Nanobody variants against a bacterial catechol 2,3-dioxygenase

Target, catechol 2,3-dioxygenase: MTLALATMTLVVADYDSAIAFYCQRLGFTLISDTALDAGKRWVVVGPEGGGARLLLAQAVGPTQQAAIGNQTGGRVMGFVETDDFAGEHAAMLARGVQFIEAPRDEAYGRVAVFIDLYGNKWDLIEPKG

Starting nanobody, numbered sequentially rather than by an antibody scheme: QVQLQESGGGLVQAGGSLRLSCTTSGFTDNKVIMSWFRQAPGEEREFVGEILPGGTFTRYADSVKGRFTISRDNAKNTFYLQMNSLKTEDTAVYYCARQSIYTKGVLDPEWYDPWGQGTQVTVSS

In silico complex, binder last:
Amino acid sequence: MTLALATMTLVVADYDSAIAFYCQRLGFTLISDTALDAGKRWVVVGPEGGGARLLLAQAVGPTQQAAIGNQTGGRVMGFVETDDFAGEHAAMLARGVQFIEAPRDEAYGRVAVFIDLYGNKWDLIEPKG
Amino acid sequence: QVQLQESGGGLVQAGGSLRLSCTTSGFTDNKVIMSWFRQAPGEEREFVGEILPGGTFTRYADSVKGRFTISRDNAKNTFYLQMNSLKTEDTAVYYCARQSIYTKGVLDPEWYDPWGQGTQVTVSS
């Protein structure tokens, strides 16, 4: 038996705005959207090709609300890998994803930081072999 | 049975401002992206901008960034396009359109339903 890191939680203000960004703008797939008790929903999104997924969890109370857009204290929250940086970067721009820097070449790969609807930071990365 | 109706179009001088409205009638579903498109004579419909569910997140075509603003009045079921610093090339029929958040394929007009009937904006020099 092997462990796999399958799902990470993203604290969101609103399920539907987060679905719109992560799926229609970023290009993830809506994997699950199931009603739970008291207006809560089980919403899971992730890349079409598999890998780790995001659980979109609506913030409850002031502590969780304060985490919206600030989940990692301003650090890059996650990394999205691609085997075609130029193509994916252009497609993400066309879909309205905001990059906060120009693409740069690093020893570990080609990267650029983008932000989600709340300002959480992500890296788009094409790793070097 | 959702219907969209644009209003507020008209004739305006270059450099001027105009505010378009898109009013929704019939049963409304809040799980939608609302978008503005425009079509000049002999041209394809082109994306102008959109507002996501929740009402605070917007995106615009490069040609209108900084000049156009989309907003929402939930109490009136109305979406607005504020157009400032208008140019003659902004002359077009303006349409509002709706897209489910569950629809794959964004910017292509075929993924929007319903559409409004359009309102003419004419910018004179």

All structures and outcomes here are computed predictions, and none has been tested experimentally.

The first variant changes the binder's lysine 31 to serine, in CDR1, and predicted affinity falls. Lys31 rests against target Asp16, close to the like charge of target Arg41, while the serine variant has no reliable placement on the target. Serine removes a possible repulsion, but the long, positive side chain beside Asp16 may be worth more. The starting design remains the incumbent.

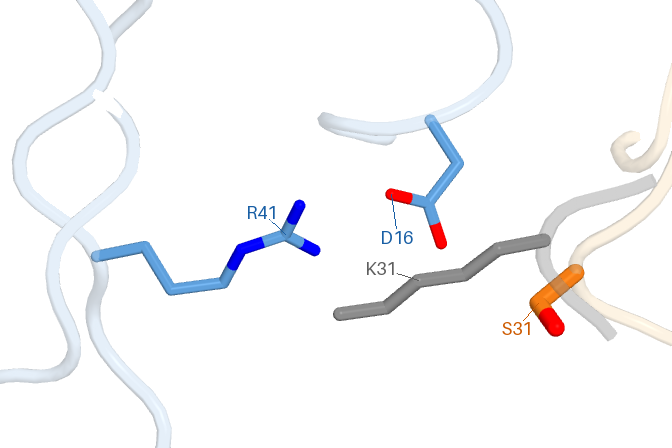
Lysine 31 to serine, overlaid on the earlier pose near target Asp16 and Arg41, with the old side chain gray, the new one orange and target residues blue. The close-ups each come from a single predicted structure, whose polar contacts are dashed; the text follows the consensus of the predictions, so the two can differ.

Changing threonine 103 to leucine, in CDR3, is predicted to diminish binding. Thr103 makes a backbone hydrogen bond to target Gln24. Leucine could in principle keep that bond, so its bulk or missing hydroxyl may disturb the loop, though the new complex is too uncertain to show this.

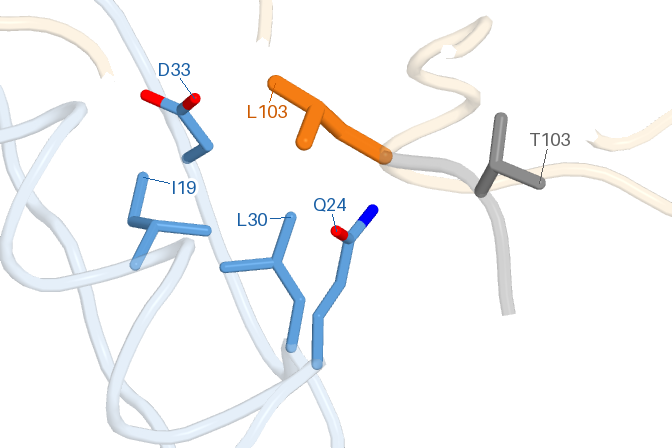
Threonine 103 to leucine, overlaid on the earlier pose near target Ile19, Gln24, Leu30 and Asp33.

With two CDR2 replacements, leucine 52 to isoleucine and phenylalanine 57 to tyrosine, predicted affinity decreases. In the incumbent, Leu52 covers target Ala20, and Phe57 lies against target Leu117 and Tyr118. The variant's contacts cannot be assigned. A shifted branch or an added hydroxyl could each fit these nonpolar contacts less well.

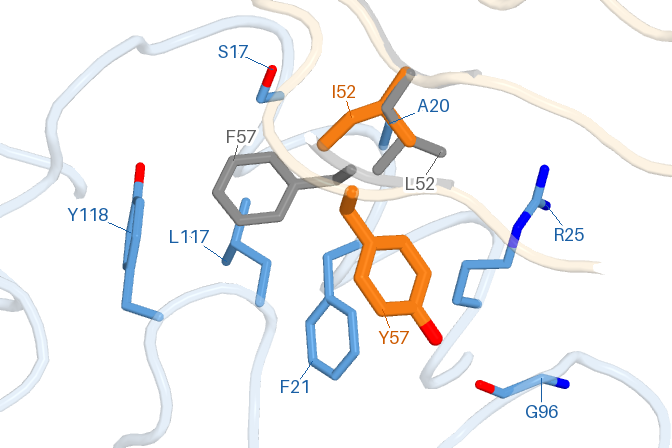
Leucine 52 to isoleucine and phenylalanine 57 to tyrosine, overlaid on the earlier pose near target Ala20, Leu117 and Tyr118.

The next variant pairs phenylalanine 57 to threonine with serine 100 to tyrosine, in CDR3, and predicted affinity falls. No dependable binding mode emerges. Threonine probably cannot cover target Leu117 and Tyr118 as the ring does, and tyrosine may crowd the spot where binder Ser100 makes a backbone hydrogen bond to target Gln24. Either could be responsible.

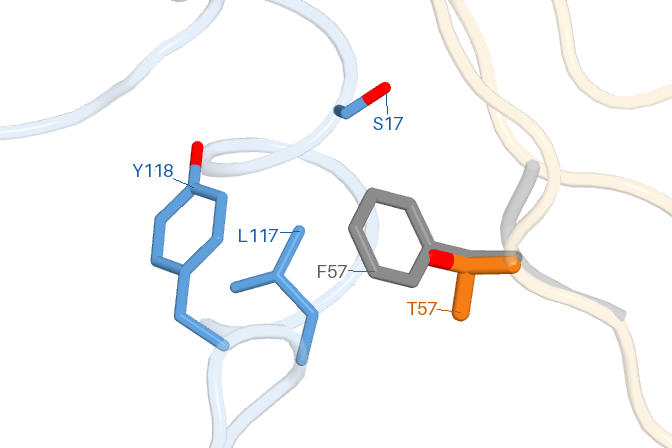
Phenylalanine 57 to threonine, overlaid on the earlier pose near target Ser17, Leu117 and Tyr118.

Arginine 59 to tyrosine in CDR2, together with valine 106 to aspartate in CDR3, is predicted to diminish binding. Arg59 touches target Gly96 and sits near the like charge of target Arg25, while Val106 contacts target Gln24, Arg25 and Arg95. Both replacements look electrostatically suited to this basic patch, so charge alone does not explain the result, and the variant's placement is too doubtful to help.

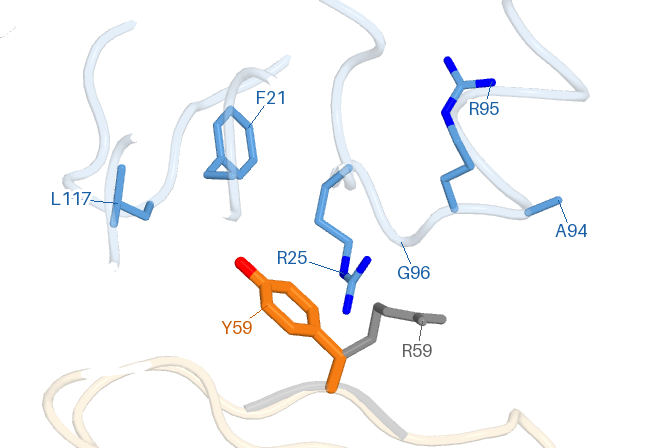
Arginine 59 to tyrosine, overlaid on the earlier pose near target Arg25, Arg95 and Gly96.

On changing isoleucine 101 to leucine, in CDR3, predicted affinity decreases. Ile101 fits against Asp16, Ile19 and Ala20 on a target helix and makes a backbone hydrogen bond to target Gln24. The leucine's contacts are uncertain. Since the two side chains are equal in size and similarly hydrophobic, the position of the branch probably matters.

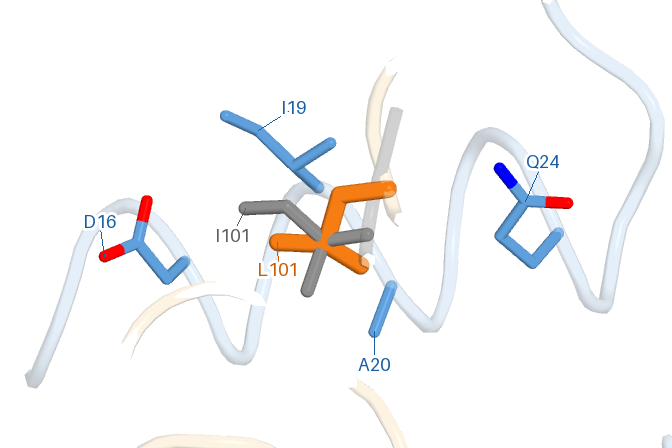
Isoleucine 101 to leucine, with target Asp16, Ile19, Ala20 and Gln24.

Isoleucine 33 to leucine, in CDR1, comes with leucine 52 to threonine, and predicted affinity falls. Both original residues lean on target Ala20, and the variant finds no well-defined position. An alanine offers only a methyl group, so reshaping one partner and making the other shorter and more polar may leave it poorly covered.

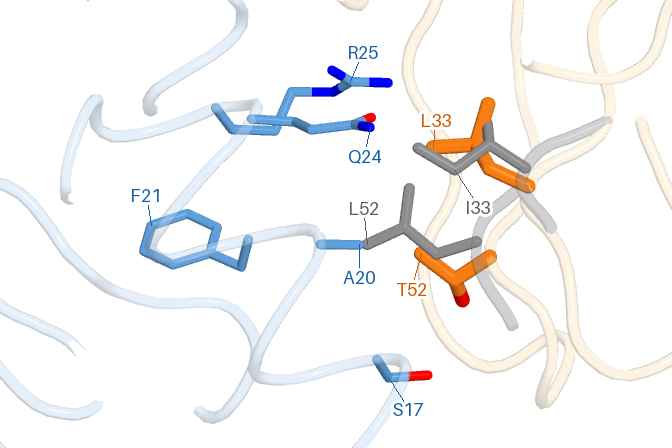
Isoleucine 33 to leucine and leucine 52 to threonine, overlaid on the earlier pose near target Ala20, Phe21 and Gln24.

Changing valine 106 to glycine is predicted to boost binding. Valine lies against target Gln24, Arg25 and Arg95, which glycine only grazes, but contacts appear elsewhere. Binder Lys31 forms a salt bridge with target Asp16, binder Gln99 hydrogen bonds to target Arg25, and binder Gly105 makes a backbone hydrogen bond to target Gln24. Losing the side chain, or gaining backbone freedom, plausibly lets the nanobody settle more closely on the helix. This variant becomes the incumbent.

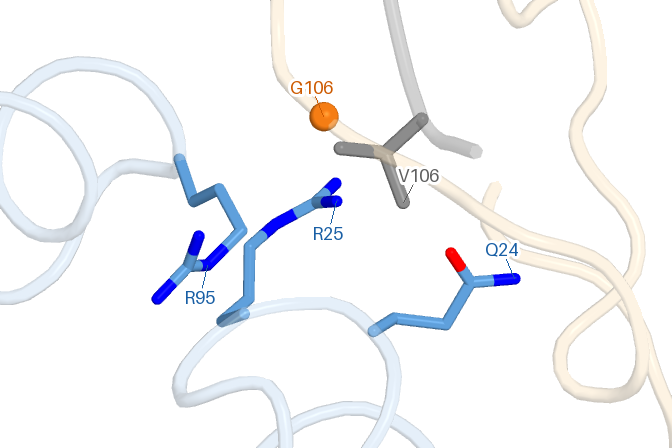
Valine 106 to glycine, with target Gln24, Arg25 and Arg95.

With glycine 55 to methionine in CDR2 and tyrosine 102 to glutamate in CDR3, predicted affinity rises. Gly55 has no consistent partner, whereas methionine reaches Ala13 and Asp14 in a target loop. Glu102 gives up the tyrosine's contact with target Leu30 and only brushes target Gln24. Elsewhere, binder Phe57 and Ile101 add contacts with target Ser17 and Gln24, respectively, and binder Lys104 forms a salt bridge with target Glu48, while the hydrogen bond from binder Gly105 is lost. The added surface at position 55 is a plausible contributor, but neither replacement is tested alone. Both pass into the new incumbent.

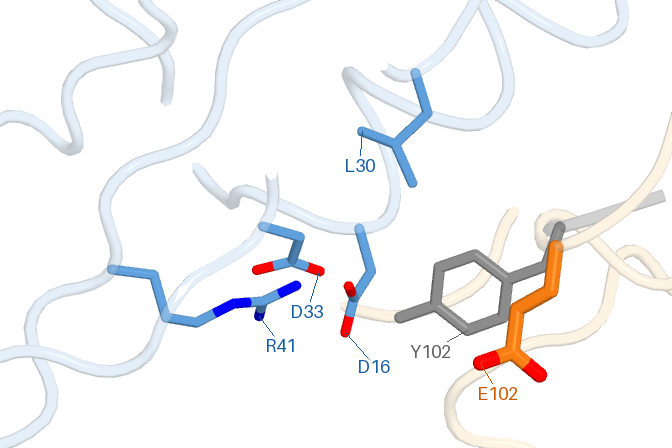
Tyrosine 102 to glutamate, with target Asp16, Leu30, Asp33 and Arg41.

The next variant combines isoleucine 33 to phenylalanine, proline 53 to alanine and methionine 55 to glycine, and predicted affinity falls sharply. In the incumbent, Ile33 meets target Ala20 and Gln24. Pro53, in CDR2, sits on target Asp16 and Ala20 and shares a backbone-to-backbone hydrogen bond with target Ser17. The variant cannot be placed reliably. It may suffer from extra bulk at 33, a looser backbone at 53, the lost reach to target Ala13 and Asp14, or all three.

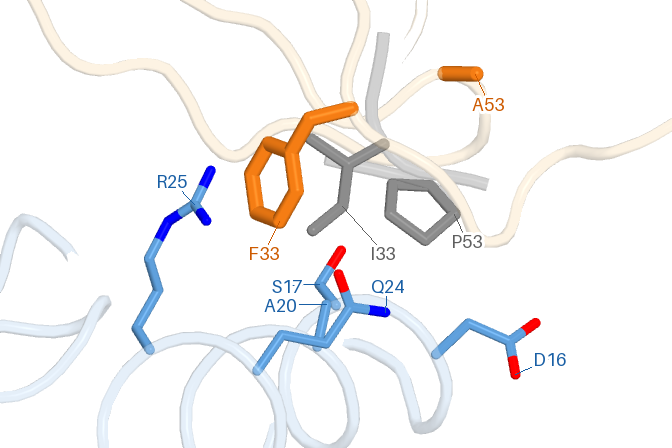
Isoleucine 33 to phenylalanine and proline 53 to alanine, with target Asp16, Ser17, Ala20 and Gln24.

Together, lysine 31 to asparagine, arginine 59 to serine and glutamate 102 to threonine are predicted to diminish binding greatly. No trustworthy arrangement of the complex results. Asparagine cannot keep the salt bridge to target Asp16, and serine may fall short of target Gly96, while Glu102 has little direct contact to lose. The outcome agrees with the earlier losses involving positions 31 and 59, without singling out either.

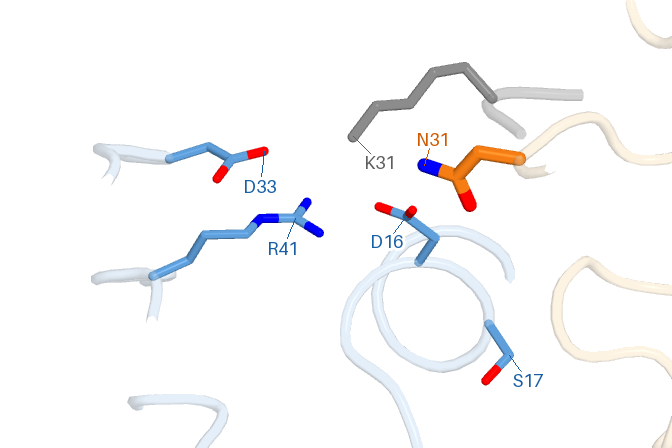
Lysine 31 to asparagine, overlaid on the earlier pose near target Asp16, Ser17, Asp33 and Arg41.

After the CDR2 replacements glutamate 50 to lysine and methionine 55 to phenylalanine, predicted affinity decreases steeply. Glu50 forms a salt bridge with target Arg25, so lysine would turn an attraction into a repulsion where binder Arg59 already brings positive charge. That is a likely cause, but the variant's geometry is unresolved, and a rigid ring may also fit poorly against target Ala13 and Asp14.

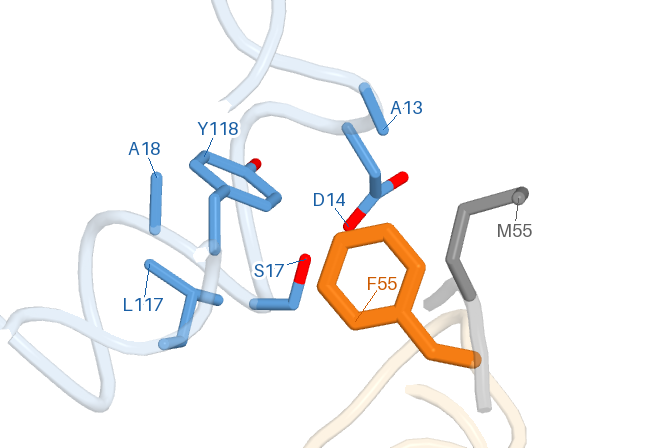
Methionine 55 to phenylalanine, overlaid on the earlier pose near target Ala13, Asp14 and Ser17.

Valine 32 to alanine in CDR1 comes with methionine 55 to glutamine and threonine 56 to valine in CDR2, and predicted affinity increases. Gln55 keeps the contacts with target Ala13 and Asp14 and adds a backbone hydrogen bond to target Ser17. Glutamine has about the reach of methionine, and its polarity may better suit a site bordered by aspartate and serine. Positions 32 and 56 make no lasting target contact before or after, though they could help by shaping the loops. The incumbent now includes all three replacements.

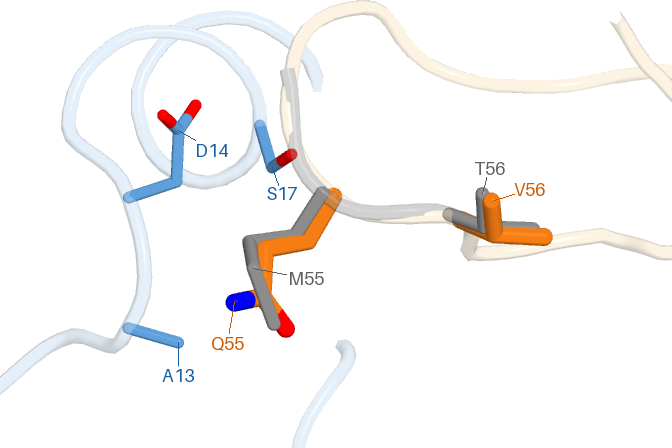
Methionine 55 to glutamine and threonine 56 to valine, with target Ala13, Asp14 and Ser17.

Changing isoleucine 33 to phenylalanine, this time alone, is predicted to diminish binding severely. Isoleucine contacts target Ala20 and Gln24, whereas the ring meets target Ala20, Phe21 and Arg25, and the nanobody shifts. Binder Leu52 leaves target Ala20 for Leu117, and binder Pro53 loses target Asp16. Binder Lys31 gains a salt bridge with target Asp14 and escapes target Arg41, but these gains do not compensate. The ring appears to push the neighboring residues out of their fit on the helix, and the incumbent stands.

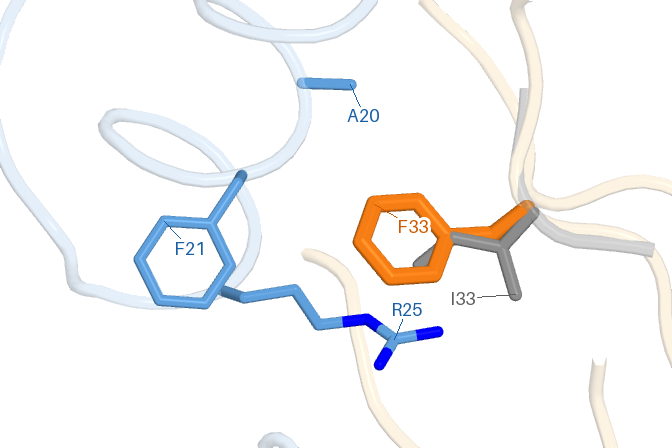
Isoleucine 33 to phenylalanine, with the old binder overlaid on the new pose near target Ala20, Phe21 and Arg25.

With leucine 52 to tyrosine, glycine 105 to alanine and glycine 106 to arginine, predicted affinity falls by a wide margin. In the incumbent, Leu52 covers target Ala20, Gly105 skims target Gln24 and Arg95, and Gly106 makes a backbone hydrogen bond to target Arg25. The variant has no clear binding mode. All three replacements add bulk, and arginine brings positive charge toward two target arginines, so crowding and repulsion are both plausible.

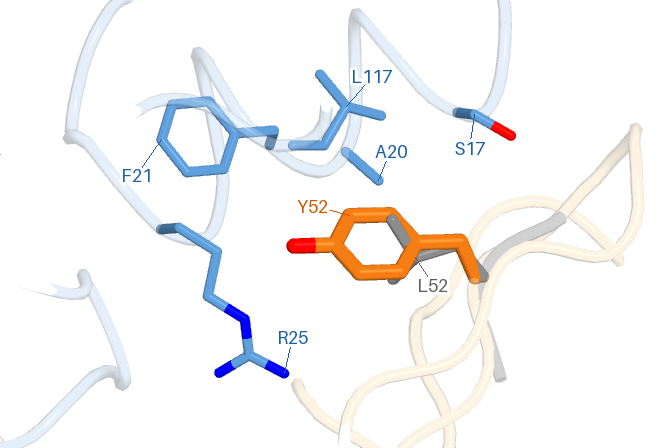
Leucine 52 to tyrosine, with target Ser17, Ala20, Phe21, Arg25 and Leu117.

The best design of the series differs from the start by valine 32 to alanine, glycine 55 to glutamine, threonine 56 to valine, tyrosine 102 to glutamate and valine 106 to glycine. Its predicted affinity is far higher than the starting nanobody's, and its interface is modelled with confidence.

Final nanobody: QVQLQESGGGLVQAGGSLRLSCTTSGFTDNKAIMSWFRQAPGEEREFVGEILPGQVFTRYADSVKGRFTISRDNAKNTFYLQMNSLKTEDTAVYYCARQSIETKGGLDPEWYDPWGQGTQVTVSS

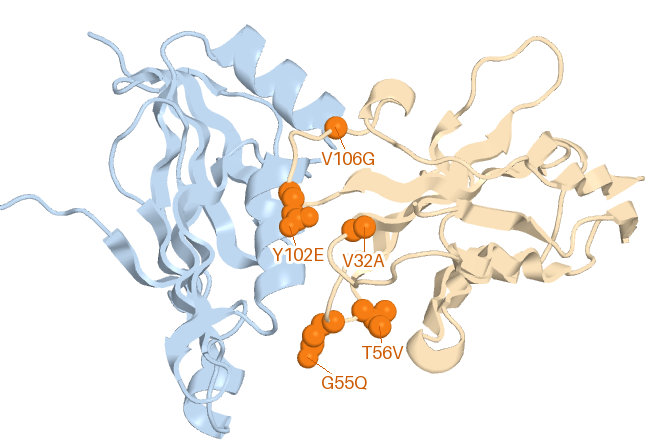
The whole final complex, with the target pale blue, the binder pale orange and the side chains that differ from the start as orange spheres.

The predictions favor a binder that fits closely along the target's helical surface from Asp16 to Arg25. Binder Ile33, Leu52, Pro53 and Ile101 surround target Ala20 with moderately sized nonpolar side chains, and binder Phe57 extends the contact to target Leu117 and Tyr118. Shape appears to matter here, since even leucine at 101 lowers predicted affinity and phenylalanine at 33 lowers it greatly. The evidence for positions 52, 53 and 57 comes only from combined replacements.

Around this core, the favored design pairs Lys31 with target Asp16 and Glu50 with target Arg25. That arginine also takes hydrogen bonds with binder Gln99, Tyr112 and the Gly106 backbone, while the backbones of binder Ile101 and Thr103 hold target Gln24. Glycine is the preferred residue among those tried at 106, with neighboring Leu107 covering target Arg25, Arg95 and Gly96. A long, flexible side chain at 55, such as glutamine, reaches target Ala13 and Asp14, although its benefit is seen only alongside other replacements.

The predictions argue against shortening Lys31, placing a ring at 33, or putting leucine at 101 or 103. With less certainty about the individual cause, they also disfavor reversing the charge at 50, replacing Arg59 merely because it lies near a like charge, and adding bulk at 52, 105 or 106.